Designing a nanobody against a bacterial stress responsive protein

The target, a bacterial stress responsive protein or possibly one domain of it: MLKHIVLWKIKNEFQGVPKYQLIQEFKEKLERLPELISDIIHLQVFVNFEGEGEQFCDICLFSIHADRDSLKRYDAHPEHQKVLSFAKNIVTERRVVDALS

The starting binder, a 120-residue nanobody (VHH): QVQLQESGGGLVQAGGSLRLSCAASGSGFDRYYFDWDRQAPGKQRELVATITSDGVTTYADSVKGRFTISRDNAKNTVYLQMNSLKPEDTAVYYCNAAIFGRSGKLEDYWGQGTQVTVSS

Modelled complex:
């Protein structure tokens, strides 16, 4: 199985919407993906409860996929791409770990 | 790095059409996400349309059904086809190219903009 872990930093504001609302909207969009994309075995979203400062990220995706090809299909899926288009407007940084287990 | 140049703006009557072009120079065109944004006098810049590297599009509600974003990777150009124009579409239109760099930080590039004026 392939574990997909993504960490993001979110803008303090976008078009008058404050950070905590941007995070909640992004979380909701991510959490709908398992209903839409069959290549997702598991998906969970975590929101950082504390942290300001450069070392902290704001939101994390943890997902599980069958293998590298399944992850590639997930990445290219139109519903995933719509969420990425939204994320592009509000994200300042993205880091990724992909691990086989 | 990419440099962007918009063209195709101008004066048009309400109900008319315009096609904007965003010519990109530099490497890696096919990896960028592109947007069209607009800014009317005294207003905040607003997102109009987006297109991903794989060609998936999204639109603001105010332009859905009237505007179409597209990309031609062979010509390194992004287009905005604007139909059924209204006076409220009057704005400077900007092209944006965005990519996550090696540091993980978002890097984006803007054109200088092209004026669209819709007269009643």
């Amino acid at each position: 199985m392939l574990k997909h872990i993504v960490l993001w930093k979110i803008k303090n504001e976008f078009q008058g919407v404050p950070k905590y609302q941007l995070i909640q909207e992004f979380k909701e969009k991510l959490e709908r993906l398992p209903e839409l994309i069959s290549d997702i075995i598991h998906l969970q979203v975590f929101v950082n409860f504390e942290g300001e400062g450069e070392q902290f990220c704001d939101i994390c995706l943890f997902s599980i996929h069958a293998d590298r090809d399944s992850l590639k299909r997930y990445d290219a899926h139109p519903e995933h791409q719509k969420v990425l288009s939204f994320a592009k407007n509000i994200v300042t940084e993205r880091r990724v770990v992909d691990a086989l287990s | 790095q990419v440099q962007l140049q918009e063209s195709g703006g101008g004066l048009v009557q309400a109900g008319g059409s315009l096609r904007l072009s965003c010519a990109a120079s530099g490497s890696g065109f096919d990896r960028y996400y592109f947007d069209w944004d607009r800014q009317a006098p005294g207003k905040q810049r607003e997102l109009v349309a987006t297109i991903t590297s794989d060609g998936v599009t999204t639109y603001a509600d105010s332009v859905k059904g009237r505007f179409t974003i597209s990309r031609d990777n062979a010509k390194n150009t992004v287009y905005l086809q604007m139909n059924s124009l209204k006076p409220e579409d009057t704005a400077v239109y900007y092209c944006n190219a965005a990519i996550f760099g090696r540091s993980g930080k978002l890097e984006d590039y803007w054109g200088q903009g092209t004026q669209v004026t819709v007269s009643s």

The site spans a helical stretch of the target from Asp75 to Asn89, loop residues Gln15 and Val91, and a strand from Thr92 to Arg95. Numbering runs sequentially along each chain, with no antibody scheme. Every structure and every statement about binding here is a prediction from a modelled interface, and nothing is measured.

Each design is built on the best so far, called the reference, and compared with it. The first reference is the starting nanobody, which has no reliable pose on the target.

Design 1. Seemingly, the T58Q/L106Y variant's predicted affinity is lower than the reference's. The substitutions put a longer polar side chain in CDR2 and an aromatic ring in CDR3. Neither binder docks convincingly, so contacts cannot explain the loss, and both changes are dropped.

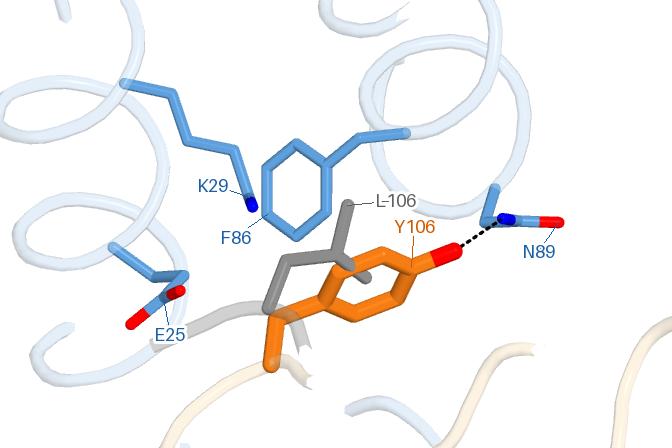
L106Y near target Glu25, Lys29, Phe86 and Asn89, with the old binder laid onto the new pose; in the close-ups the old side chain is gray, the new one orange and the target's residues blue. Dashes in these pictures mark polar contacts in a single prediction; the description keeps to bonds found in a majority of the models.

Design 2. From what the model says, G104F/K105R likely diminishes binding. In CDR3, a flexible glycine gains a bulky ring and its neighbor stays positively charged. The pose remains uncertain, which leaves the cause open. The reference stands.

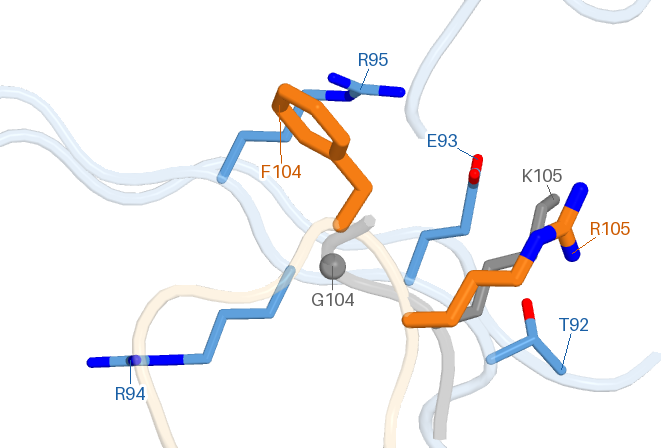
G104F/K105R near target Thr92, Glu93, Arg94 and Arg95.

Design 3. The verdict on F100L/S103N is a predicted loss. CDR3 trades an aromatic ring for a branched aliphatic group, and a hydroxyl for an amide. With no dependable pose to inspect, neither substitution can be blamed, and we keep the starting sequence.

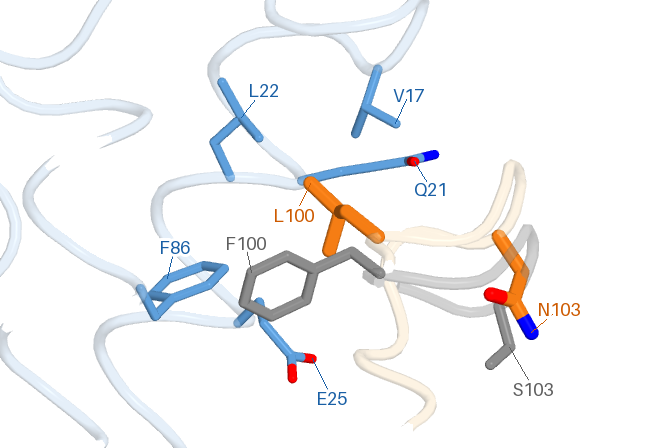
F100L/S103N near target Val17, Gln21, Leu22, Glu25 and Phe86, with the old binder laid onto the new pose.

Design 4. The Y33F/F100Y variant's affinity appears higher in the model, and it becomes the reference. One ring loses a hydroxyl, another gains one, and a credible pose emerges. Phe33 in CDR1 rests against the target's Leu84, while Tyr100 in CDR3 lies against its Val91 and Arg94. Phenylalanine plausibly suits a nonpolar leucine, and tyrosine a mixed nonpolar and charged surface, but the two share the credit.

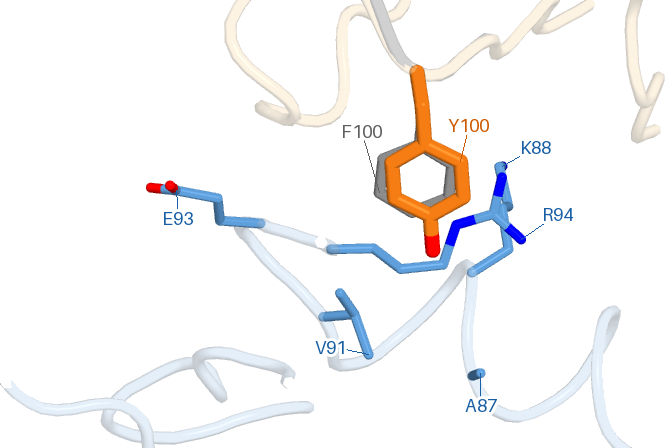
F100Y among target Ala87, Lys88, Val91, Glu93 and Arg94.

Design 5. According to the model, D54K likely enhances binding, so it is carried forward. Asp54 in CDR2 both hydrogen-bonds to and leans on the target's Gln81, whereas Lys54 keeps only the packing. These contacts do not explain the gain. Reversing the charge may suit the nearby target Asp75, although no salt bridge appears.

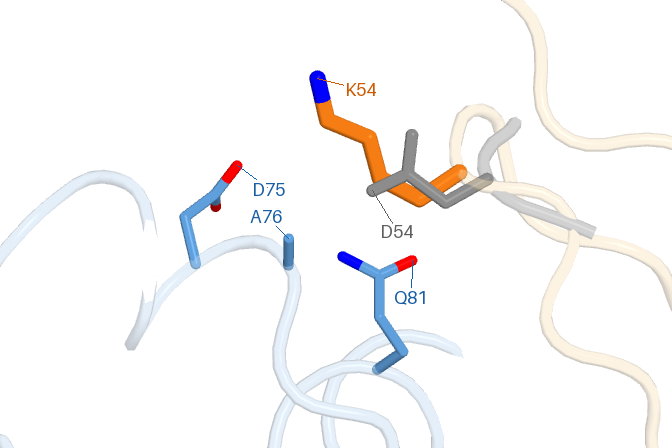
D54K near target Asp75, Ala76 and Gln81.

Design 6. T58V comes out as a predicted gain and joins the reference. Thr58 in CDR2 just grazes the target's Lys82; valine, similar in shape but nonpolar, grazes its Ser85 as well. The binder's Phe33 now also packs against Ser85, so the benefit may come from a closer fit against the helix.

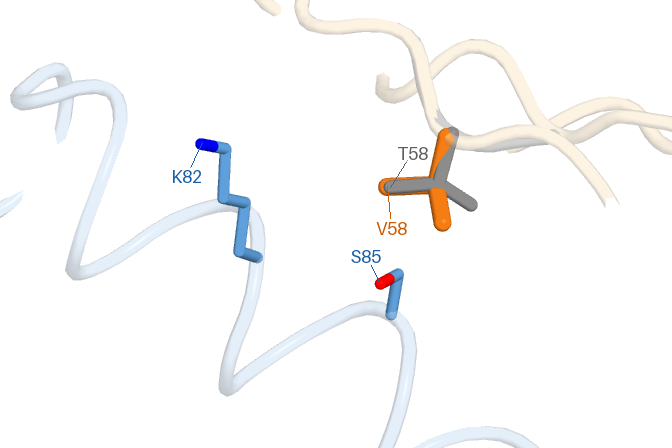
T58V beside target Lys82 and Ser85.

Design 7. For F34M/S53P/S103N, predicted affinity is higher, and all three substitutions stay. Position 34 in CDR1 has no lasting target contact with either side chain. Position 53 in CDR2 still brushes the target's Gln81, and position 103 in CDR3 keeps its backbone hydrogen bond to the target's Arg95. With these contacts unchanged, the cause is unclear, though proline might stiffen CDR2 usefully. Note that S103N is also part of the unsuccessful design 3, with a different partner and background.

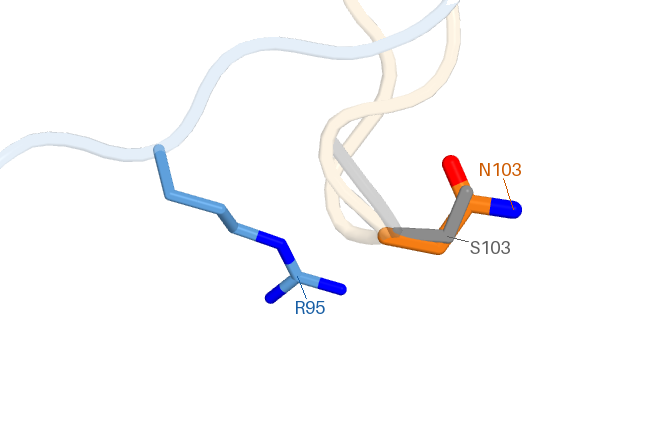
S103N beside target Arg95.

Design 8. The model suggests that F33M/T52I/G104W greatly diminishes binding, and it is discarded. In the reference, the binder's Phe33 covers target Leu84, Ser85 and Lys88, its Thr52 packs on and hydrogen-bonds to target Gln81, and its Gly104 pairs backbone to backbone with target Arg94. The variant no longer settles into a trustworthy pose. Losing the ring, removing the hydroxyl or crowding the strand with tryptophan could each be responsible.

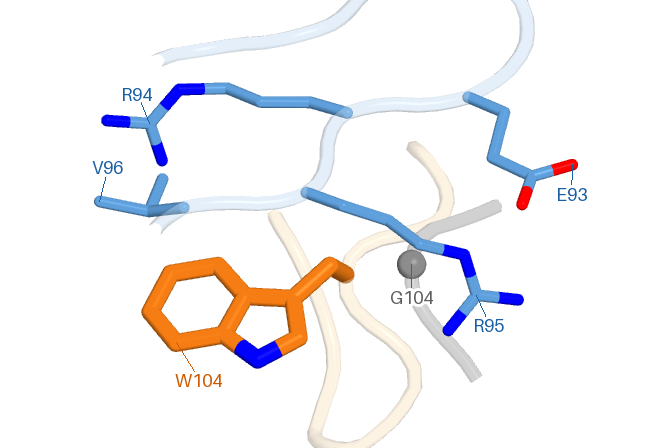
G104W near target Glu93, Arg94, Arg95 and Val96.

Design 9. The verdict on F33I/K105A is a large predicted loss. The binder's Ile33 holds none of the ring's helix contacts steadily. In CDR3, Lys105 lies along the target's Glu93, whereas alanine only skims Glu93 and Thr92. New contacts form, from binder Asp35 and Asn96 to target Lys88 and from binder Arg45 to target Gln15, but they apparently cannot replace the lost packing. The reference is unchanged.

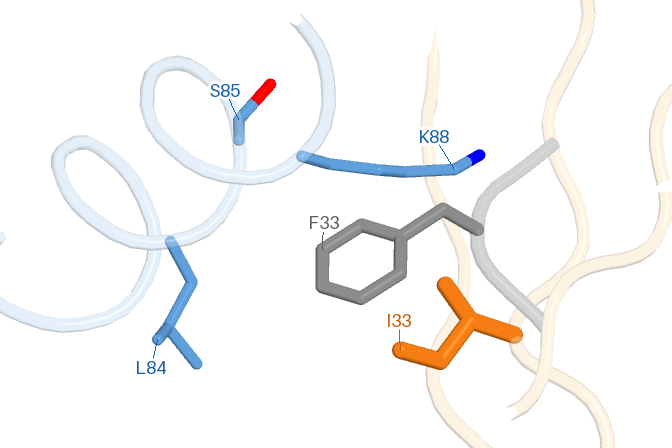
F33I facing target Leu84, Ser85 and Lys88.

Design 10. The T50N/K105G variant's computed affinity is far lower, so it is set aside. Thr50 in CDR2 is in faint contact with target Ser85 and Lys88; asparagine makes a hydrogen bond to Ser85, while the binder's Phe33 loses its packing there. The binder's Gly105 keeps only a light touch on target Thr92 and Glu93, and its Asn96 again bonds to target Lys88. Shortening Lys105 is a suspect shared with design 9, but the asparagine may also disturb the ring's fit.

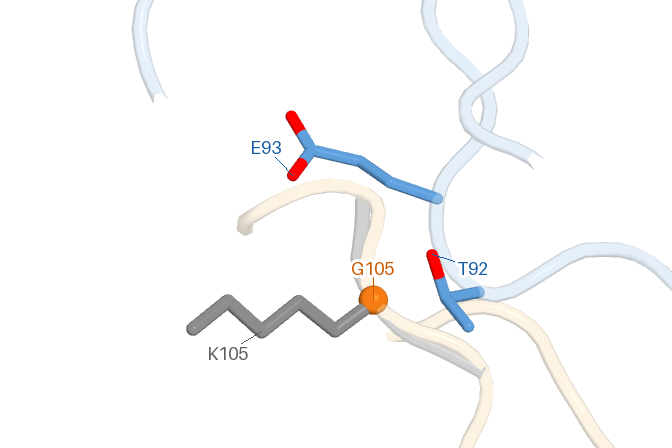
K105G beside target Thr92 and Glu93.

Design 11. From what the model says, R102E likely has little or no effect on binding, and the reference keeps arginine. This CDR3 position hardly reaches the target's Arg95 with either side chain. Opposite charges might be expected to help, but the residue is probably too peripheral for its charge to matter.

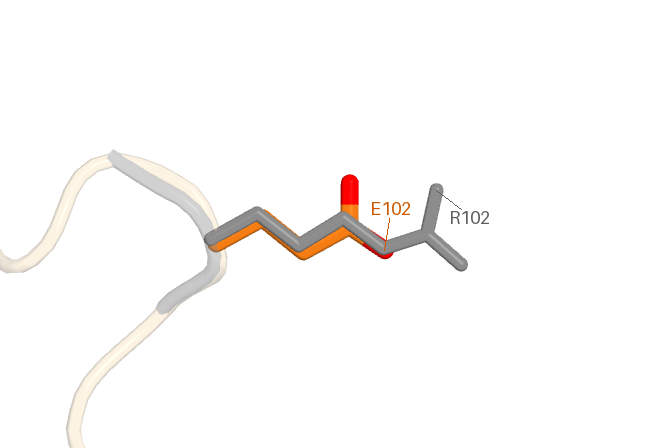
R102E, with no target residue close enough to be drawn.

Design 12. N103Y/L106Q comes out as a predicted loss and is not kept. The binder's Leu106 packs against target Lys88 and Thr92 and pairs with the Thr92 backbone; glutamine instead bonds to the backbone of target Val91. The binder's Tyr103 bonds to target Gln81, replacing the backbone link to Arg95. Binder Gly104 and Lys105 lose their hold on the strand, and Ala98 leaves target Lys88. Binder Tyr100 gains target Trp8 and Leu84, and binder Val56 gains target Lys82, but these seem a poor exchange for the strand pairing.

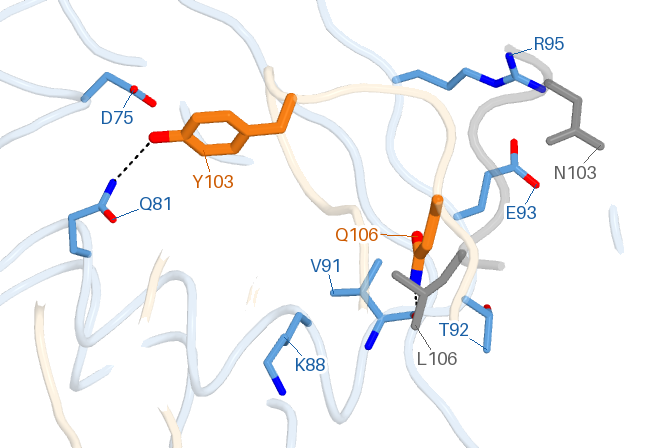
N103Y/L106Q among target Gln81, Lys88, Val91, Thr92, Glu93 and Arg95.

Design 13. With G104A, affinity is seemingly lower in the model, so glycine stays. The binder's Ala104 preserves the backbone bond to target Arg94 and adds packing on Arg95, while binder Val56 picks up target Lys82. However, binder Asn103 loses its backbone bond to Arg95. Even a methyl group may hinder the loop's fit along the strand, which is consistent with the losses when phenylalanine and tryptophan occupy this position.

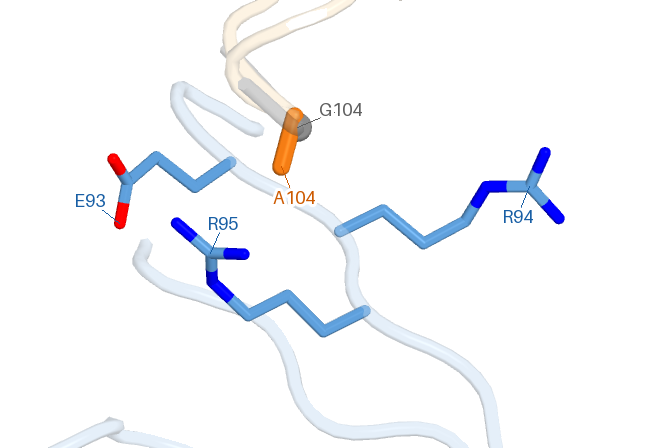
G104A beside target Glu93, Arg94 and Arg95.

Design 14. The model indicates that T50S/N96H likely enhances binding, making this the new reference. Where the binder's Thr50 only brushes the helix, the smaller Ser50 hydrogen-bonds to the target's Lys88, although binder Ala98 stops packing on that lysine. Position 96 in CDR3 has no persistent target contact before or after. The new bond is the visible explanation, but an indirect contribution from histidine cannot be excluded.

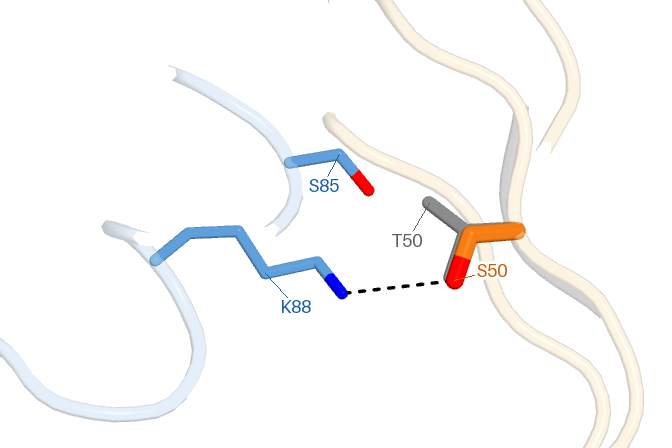
T50S beside target Ser85 and Lys88.

Design 15. The verdict on Y100F/K105G is a large predicted loss, and both substitutions are dropped. The binder's Phe100 retains tyrosine's packing on target Val91 and Arg94 and adds Lys88. Its Gly105 again gives up the packing on target Glu93, and neighboring Leu106 loses its packing on target Lys88 and Thr92. The long, positive Lys105 may steady this segment beside the acidic glutamate, though the missing tyrosine hydroxyl could matter too.

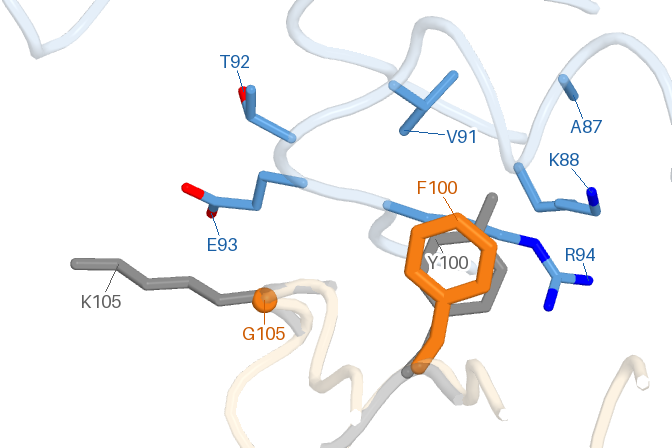
Y100F/K105G among target Lys88, Val91, Thr92, Glu93 and Arg94.

Design 16. The F33R variant's predicted affinity is far lower, and the reference stands. The binder's Arg33 replaces the ring's packing with hydrogen bonds to target Gln81 and Ser85, and the pose shifts. Binder Asp35 gains packing on target Lys88, and binder Leu47 and Ser50 engage target Ser85. Meanwhile Ser50 loses its bond to Lys88, and binder Thr52 and Lys54 lose their bond and packing, respectively, with target Gln81. This lone substitution suggests that polar bonds cannot stand in for a flat, nonpolar ring here.

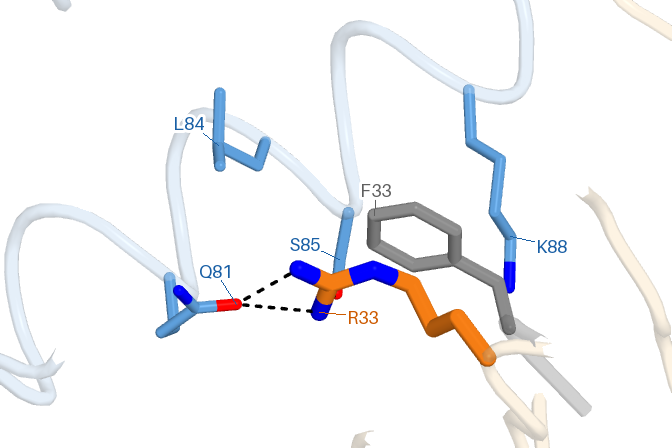
F33R among target Gln81, Leu84, Ser85 and Lys88.

Design 17. According to the model, F33P/R102D likely diminishes binding sharply, so it is not kept. The binder's Pro33 packs on target Lys88 but misses Leu84 and Ser85, and binder Ser50 loses its bond to Lys88. Binder Asp102, like arginine, scarcely meets target Arg95. Since glutamate at 102 is about neutral, proline is the likelier cause.

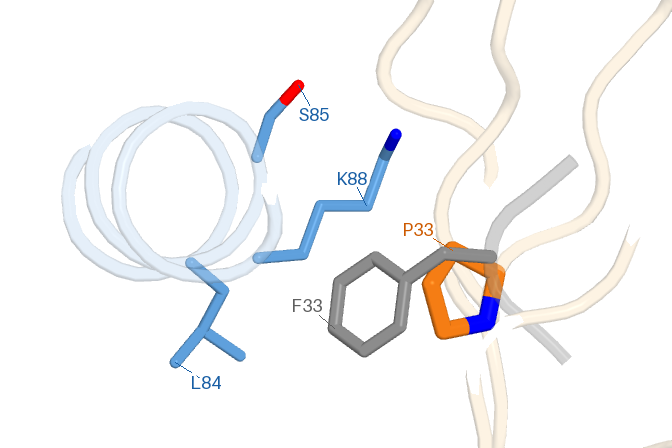
F33P facing target Leu84, Ser85 and Lys88.

The best design overall is design 14, which carries Y33F/F34M/T50S/S53P/D54K/T58V/N96H/F100Y/S103N. It has a confidently modelled interface and is predicted to bind far better than the start.

Its sequence: QVQLQESGGGLVQAGGSLRLSCAASGSGFDRYFMDWDRQAPGKQRELVASITPKGVTVYADSVKGRFTISRDNAKNTVYLQMNSLKPEDTAVYYCHAAIYGRNGKLEDYWGQGTQVTVSS

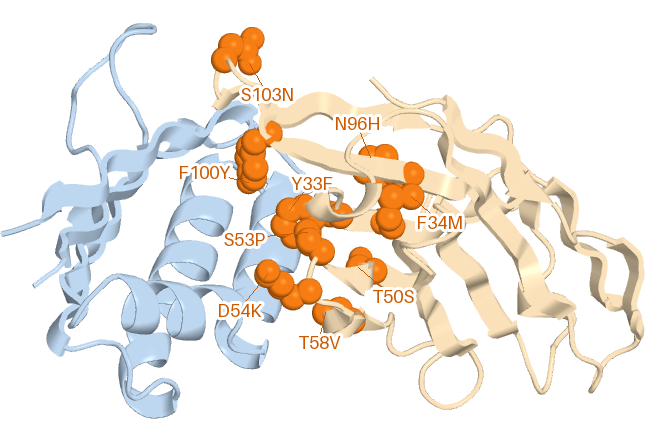
The final complex, with the target in pale blue, the binder in pale orange and the side chains that differ from the start as orange spheres.

What does this target want from a binder? On the helix, the predictions favor phenylalanine at binder position 33, covering target Leu84, Ser85 and Lys88. That lysine also takes a salt bridge from binder Asp35 and a hydrogen bond from the small Ser50. Target Gln81 is held by the hydroxyl of binder Thr52 and by packing from Lys54 and Val56, the latter also reaching target Pro78. Lysine is preferred to aspartate at binder position 54, and valine to threonine at 58.

Along the strand, the predictions favor a CDR3 that pairs through its backbone, with binder Asn103, Gly104 and Leu106 bonding to target Arg95, Arg94 and Thr92, respectively. Side chains complete the fit: the aromatic Tyr100 on target Val91 and Arg94, the long Lys105 on target Glu93, and the nonpolar Leu106 on target Lys88 and Thr92. Charge at binder position 102 seems to matter little.

The predictions argue against replacing the binder's Phe33, adding a side chain at Gly104 or shortening Lys105, although that lysine is only ever changed alongside another residue. They also discourage accepting new hydrogen bonds at the cost of the ring's packing or the strand pairing.